# Tuning a nanobody against an LprI family protein

The target was a lysozyme inhibitor LprI family protein from Priestia megaterium.

Target sequence: MDTQTKASEVQPVNDQIDGDRRQASGANYQMWDKVLNDIYGELKNQLPASEMNDLKIKQRQWIKDRDAASQKELKEAGGGTLAYAEEARILHEMTRERCYELVTYYMK

Starting nanobody, numbered sequentially rather than by an antibody scheme: DVQLQESGGGLVQAGGSLRLSCAASGSTLRGAVAGWWRQAPGKEREFVARIYNEVDIALADSVKGRFTISIDSAENTLALQMNRLKPEDTAVYYCFALINGLYWGQGTQVTVSS

All structures and binding effects described here were computed, not measured.

## 1. L102->W

The first candidate enlarged L102, a residue in the binder's CDR3 loop that rested against target V35. For L102->W, we expected binding on par with the starting sequence, which remained the working design. The tryptophan kept V35 and reached target I39 and M107, so there seemed to be room for a large ring, though the added contacts brought no clear gain.

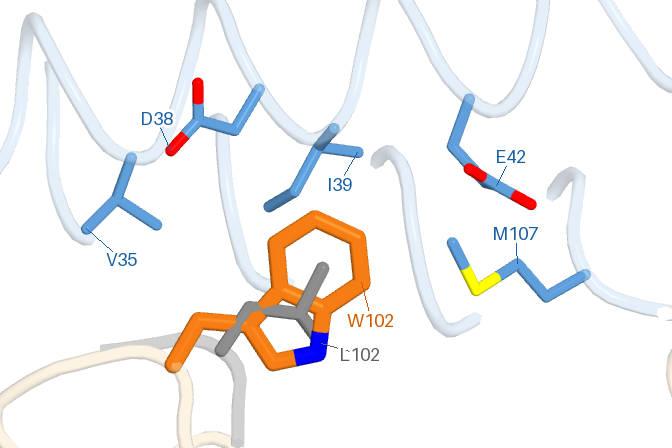
L102->W, with the old side chain in gray, the new one in orange, and target V35, D38, I39, E42 and M107 in blue. In every panel, a dashed line is a polar contact in that particular model; the text counts only contacts that most of the models share.

## 2. G101->L

G101->L added a side chain to a CDR3 glycine that grazed target W32 and V35. Compared with the working design, it was predicted to reduce affinity. No reliable pose emerged, but leucine may have crowded the target helix or strained the loop.

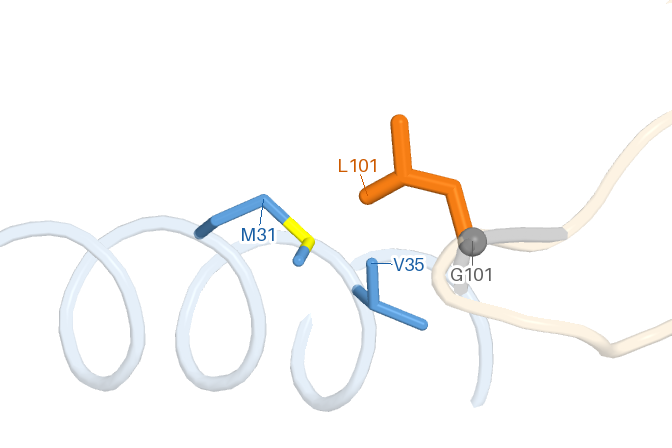
G101->L overlaid on the earlier pose, beside target M31 and V35.

## 3. Y52->N

In CDR2, Y52->N replaced a ring that lay against target Y100 and T104. With asparagine in the sequence, predicted affinity was essentially unchanged, and the tyrosine stayed. A new hydrogen bond to T104 may have offset the lost packing.

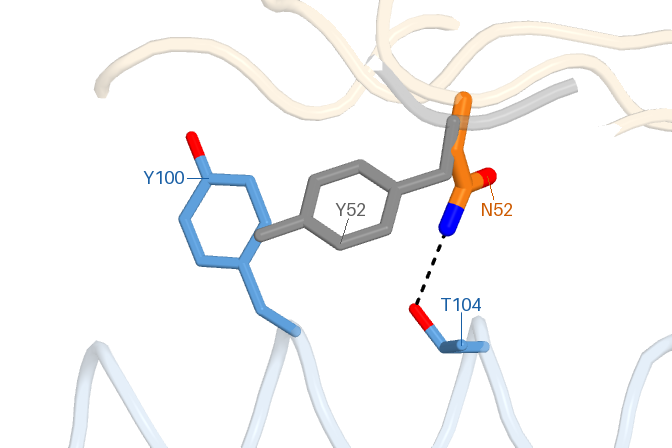
Y52->N beside target Y100 and T104.

## 4. A32->W, R50->L and Y52->F

This candidate changed A32 in CDR1, which brushed target Y100, along with two CDR2 residues. R50 leaned on target T104 and hydrogen-bonded to its backbone, while Y52 touched both Y100 and T104. The mutant was expected to bind less avidly than the working design. Its pose was uncertain. Losing arginine's hydrogen bond was a plausible cost, but no single mutation could be blamed.

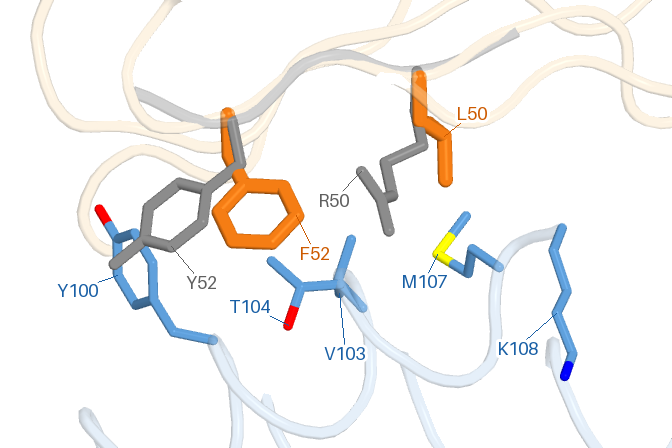
Y52->F and R50->L overlaid on the earlier pose, near target Y100, T104 and M107.

## 5. G31->M, L98->Y and G101->S

Binder G31, in CDR1, skimmed target Y100, and G101 skimmed target W32 and V35. In CDR3, L98 nestled among target W32, C99, Y100 and V103, its backbone hydrogen-bonded to Y100. Changing all three gave a predicted looser binder. The model could not place it reliably, though the combined bulk may have been too much.

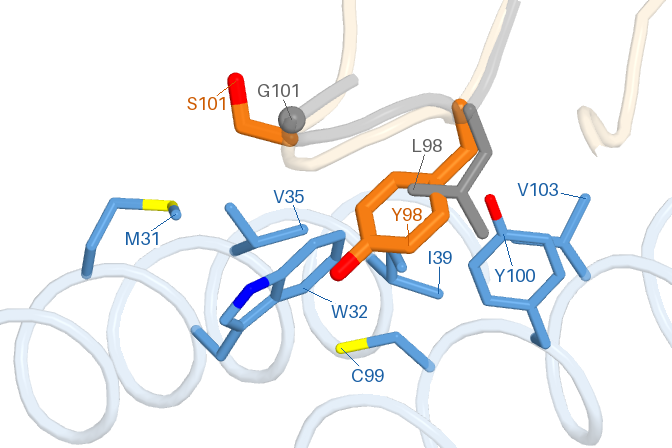
L98->Y and G101->S overlaid on the earlier pose, near target W32, V35, Y100 and V103.

## 6. L102->R

L102->R put a positive charge where the binder's leucine met target V35. For this variant, we expected far weaker binding than the working design's. There was no dependable pose. Since tryptophan had been tolerated, charge beside a hydrophobic patch was a likelier problem than size.

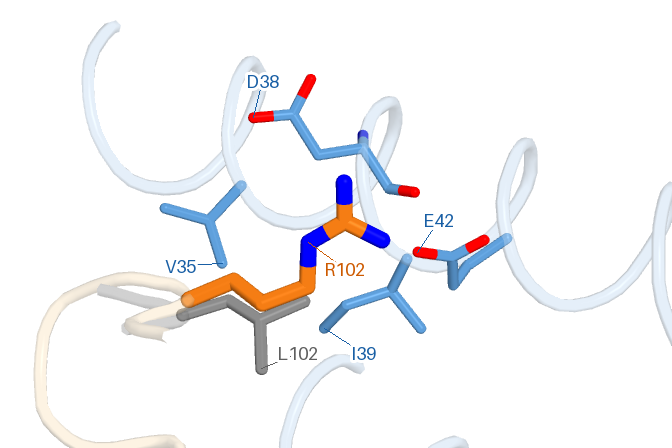
L102->R overlaid on the earlier pose, facing target V35, D38, I39 and E42.

## 7. G101->A

G101->A added just a methyl group to the binder glycine beside target W32 and V35. It was predicted to reduce affinity, and its placement was unclear. With alanine and leucine both disfavored, the loop may have needed glycine's tiny size or unusual backbone freedom.

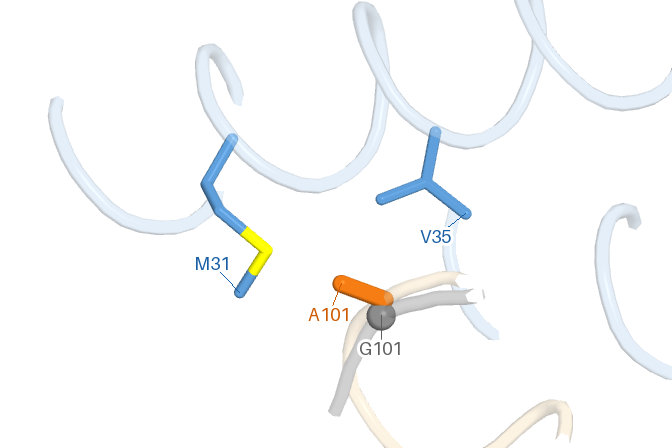
G101->A overlaid on the earlier pose, beside target M31 and V35.

## 8. I99->D

I99->D changed a CDR3 residue whose backbone hydrogen-bonded to target Y100. Once aspartate was in place, predicted affinity was higher, and this became the working design. D99 made only glancing contact with Y100, and binder L98 lost its contact with target C99, so the contacts did not explain the gain.

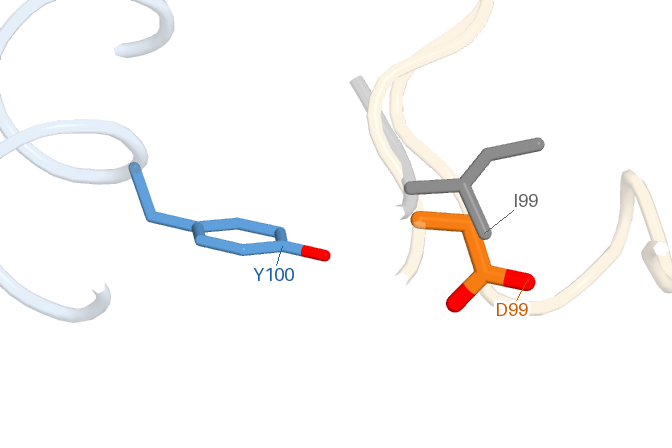
I99->D next to target Y100.

## 9. L59->M, L98->F and G101->H

L59, in CDR2, lightly touched target K108. Binder L98 sat against target W32, Y100 and V103, while G101 grazed target M31, W32 and V35. The triple mutant was expected to bind far less avidly than the working design. No trustworthy pose separated the effects, although losing G101 had already looked costly on its own.

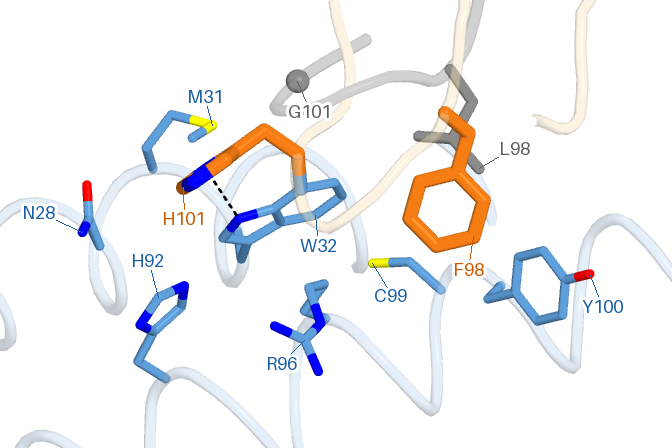
L98->F and G101->H near target M31, W32, R96 and Y100.

## 10. R50->I, L59->G and D99->W

Binder R50 now hydrogen-bonded to the backbone of target T104 and M107, while L59 and D99 just reached target K108 and Y100, respectively. Replacing the three made for a much looser binder in the prediction, with no settled pose. Isoleucine could not supply arginine's side-chain hydrogen bonds, but either of the other mutations may also have hurt.

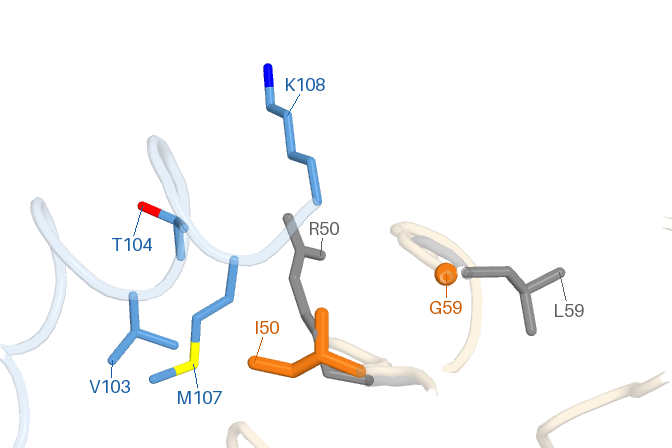
R50->I and L59->G overlaid on the earlier pose, near target V103, T104, M107 and K108.

## 11. N100->G

N100->G removed a CDR3 side chain at a position in faint contact with target M31, W32 and Y100. For this variant, we expected much weaker binding than the working design's. The pose was unresolved, and such light contacts hardly explained the drop. Perhaps a second glycine beside binder G101 made the loop too flexible.

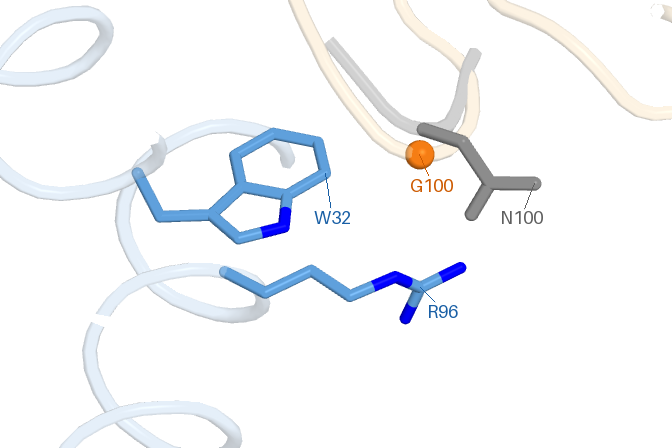
N100->G near target W32 and R96.

## 12. L98->I

L98->I moved the branch point of the binder side chain lying against target W32, Y100 and V103. Relative to the working design, it was predicted to lower affinity. No firm pose emerged, but branching next to the backbone may have fitted poorly in this setting.

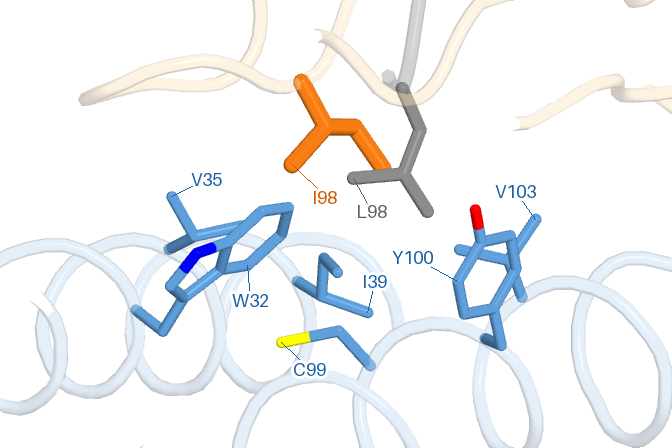
L98->I among target W32, V35, I39, Y100 and V103.

## 13. L98->V

L98->V shortened the same leucine, again facing target W32, Y100 and V103. With valine there, computed affinity was lower. It kept W32, Y100 and the backbone hydrogen bond but lost V103, suggesting that it was too short to fill the site.

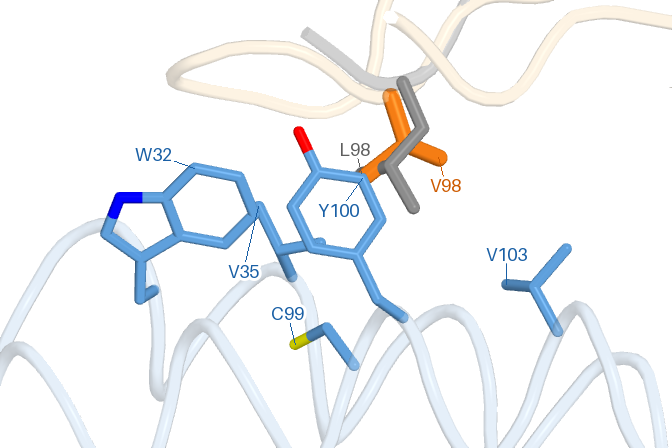
L98->V among target W32, V35, C99, Y100 and V103.

## 14. Y52->V, L98->I and L102->W

This candidate changed binder Y52, on target Y100 and T104; L98, on target W32, Y100 and V103; and L102, on target V35. The mutant was expected to bind more avidly, and it became the working design.

V52 kept only Y100, while I98 settled against target W32 and I39. W102 spread across target D38, I39, E42 and M107. Elsewhere, binder R50 gained packing against M107, and binder N100 formed a hydrogen bond to W32. Neither I98 nor W102 had helped alone, so the mutations may have cooperated to reseat CDR3. The contribution of V52 was not isolated.

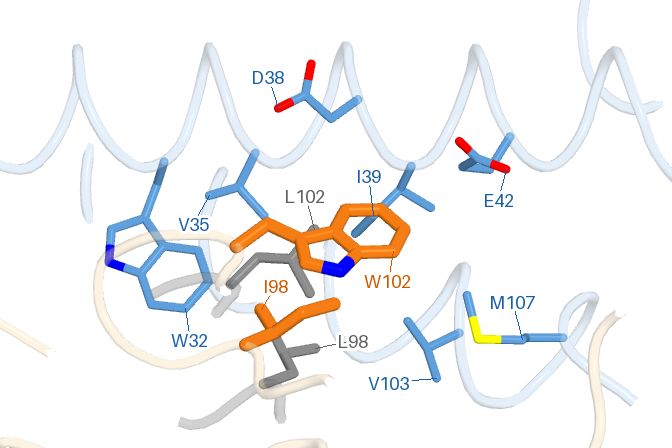
L98->I and L102->W against target W32, D38, I39, E42 and M107.

## 15. E54->G, I98->L and W102->L

E54, in CDR2, had no lasting target contact. The other two mutations restored the binder's leucines where I98 met target W32 and I39 and W102 covered target D38, I39, E42 and M107. The result was a far looser binder by prediction.

The pose shifted, the leucines resumed their old contacts, and G54 still made no steady contact. Binder R50 and F96 lost their packing against M107, and N100 lost its bond to W32. Undoing the CDR3 arrangement was the likely cost, though an effect of G54 could not be excluded.

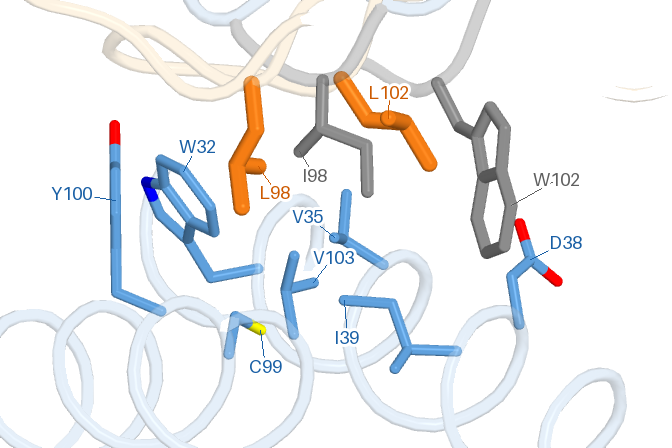
I98->L and W102->L near target W32, V35, I39, Y100 and V103.

## 16. I98->L

I98->L alone reverted the binder residue touching target W32 and I39. We expected weaker binding than the working design's. Leucine regained target Y100 and V103, but binder W102 traded target D38 for V35, V52 left Y100, and N100 lost its bond to W32. Read alongside candidate 12, this suggested that isoleucine's advantage depended on V52, W102 or both.

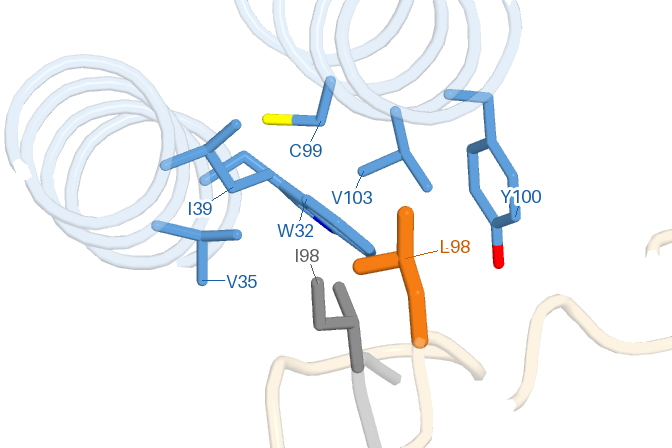
I98->L among target W32, V35, I39, Y100 and V103.

## 17. V33->I

In CDR1, V33->I lengthened a side chain resting on target Y100 and V103. It was predicted to enhance affinity and joined the working design. I33 kept the same partners, while binder F96 and W102 lost their packing against target M107. The extra carbon may have filled space better, but the contacts alone did not show why it helped.

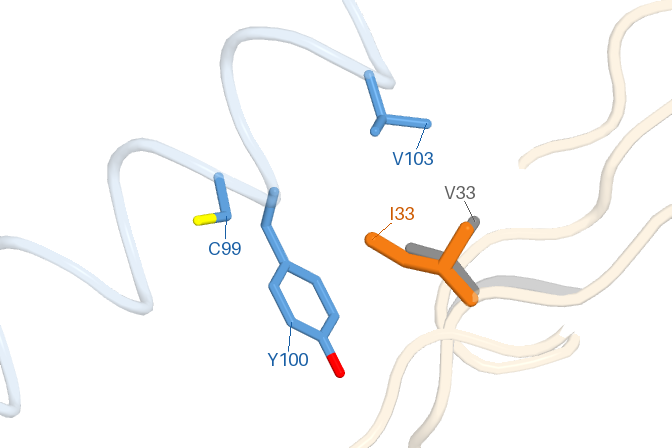
V33->I beside target C99, Y100 and V103.

## 18. T28->D

T28->D added a negative charge at a CDR1 position with no persistent target contact. The mutant was expected to bind much as the working design did, and it was not kept. Aspartate also stayed out of the interface, which probably explained the neutral result.

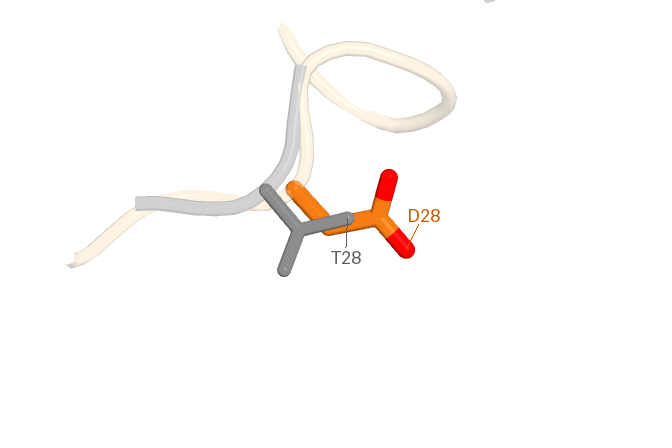
T28->D, with no target residue close enough to draw.

## What this target wants from a binder

Candidate 17 was the best overall, with far better predicted binding than the start, although its modelled interface was only moderately confident. It carried V33->I, Y52->V, L98->I, I99->D and L102->W.

Final sequence: DVQLQESGGGLVQAGGSLRLSCAASGSTLRGAIAGWWRQAPGKEREFVARIVNEVDIALADSVKGRFTISIDSAENTLALQMNRLKPEDTAVYYCFAIDNGWYWGQGTQVTVSS

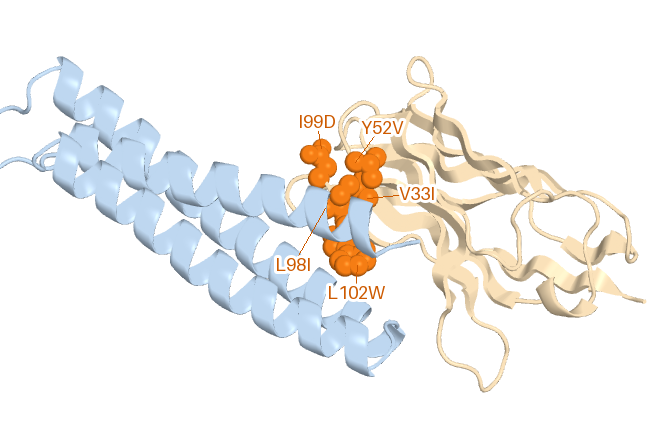
The final complex, with the target in pale blue, the binder in pale orange and the mutated side chains as orange spheres.

The predictions favored hydrophobic side chains fitted to the target's helices: isoleucine at binder position 33 against target Y100 and V103, isoleucine at 98 against target W32 and I39, and tryptophan at 102 across target D38, I39 and E42. The last two helped in a combination that included valine at 52. Aspartate was preferred to isoleucine at 99, for unclear reasons.

Polar contacts surrounded that core. Binder R50 hydrogen-bonded to the backbone of target V103, T104 and M107, binder N100 to target W32, and the backbone of binder G31 to target Y100. In the unmutated framework, R45 formed a salt bridge with target E42, while the aromatic W37 and F47 lay against target M107.

The predictions argued against replacing binder G101, cutting N100 back to glycine, shortening position 98 to valine or placing arginine at 102. Aromatics at 98 and the loss of R50 also fared poorly, though they were tried only alongside other mutations. Above all, the predictions favored choosing positions 52, 98 and 102 as a set, since the preferred residue at 98 changed with its company.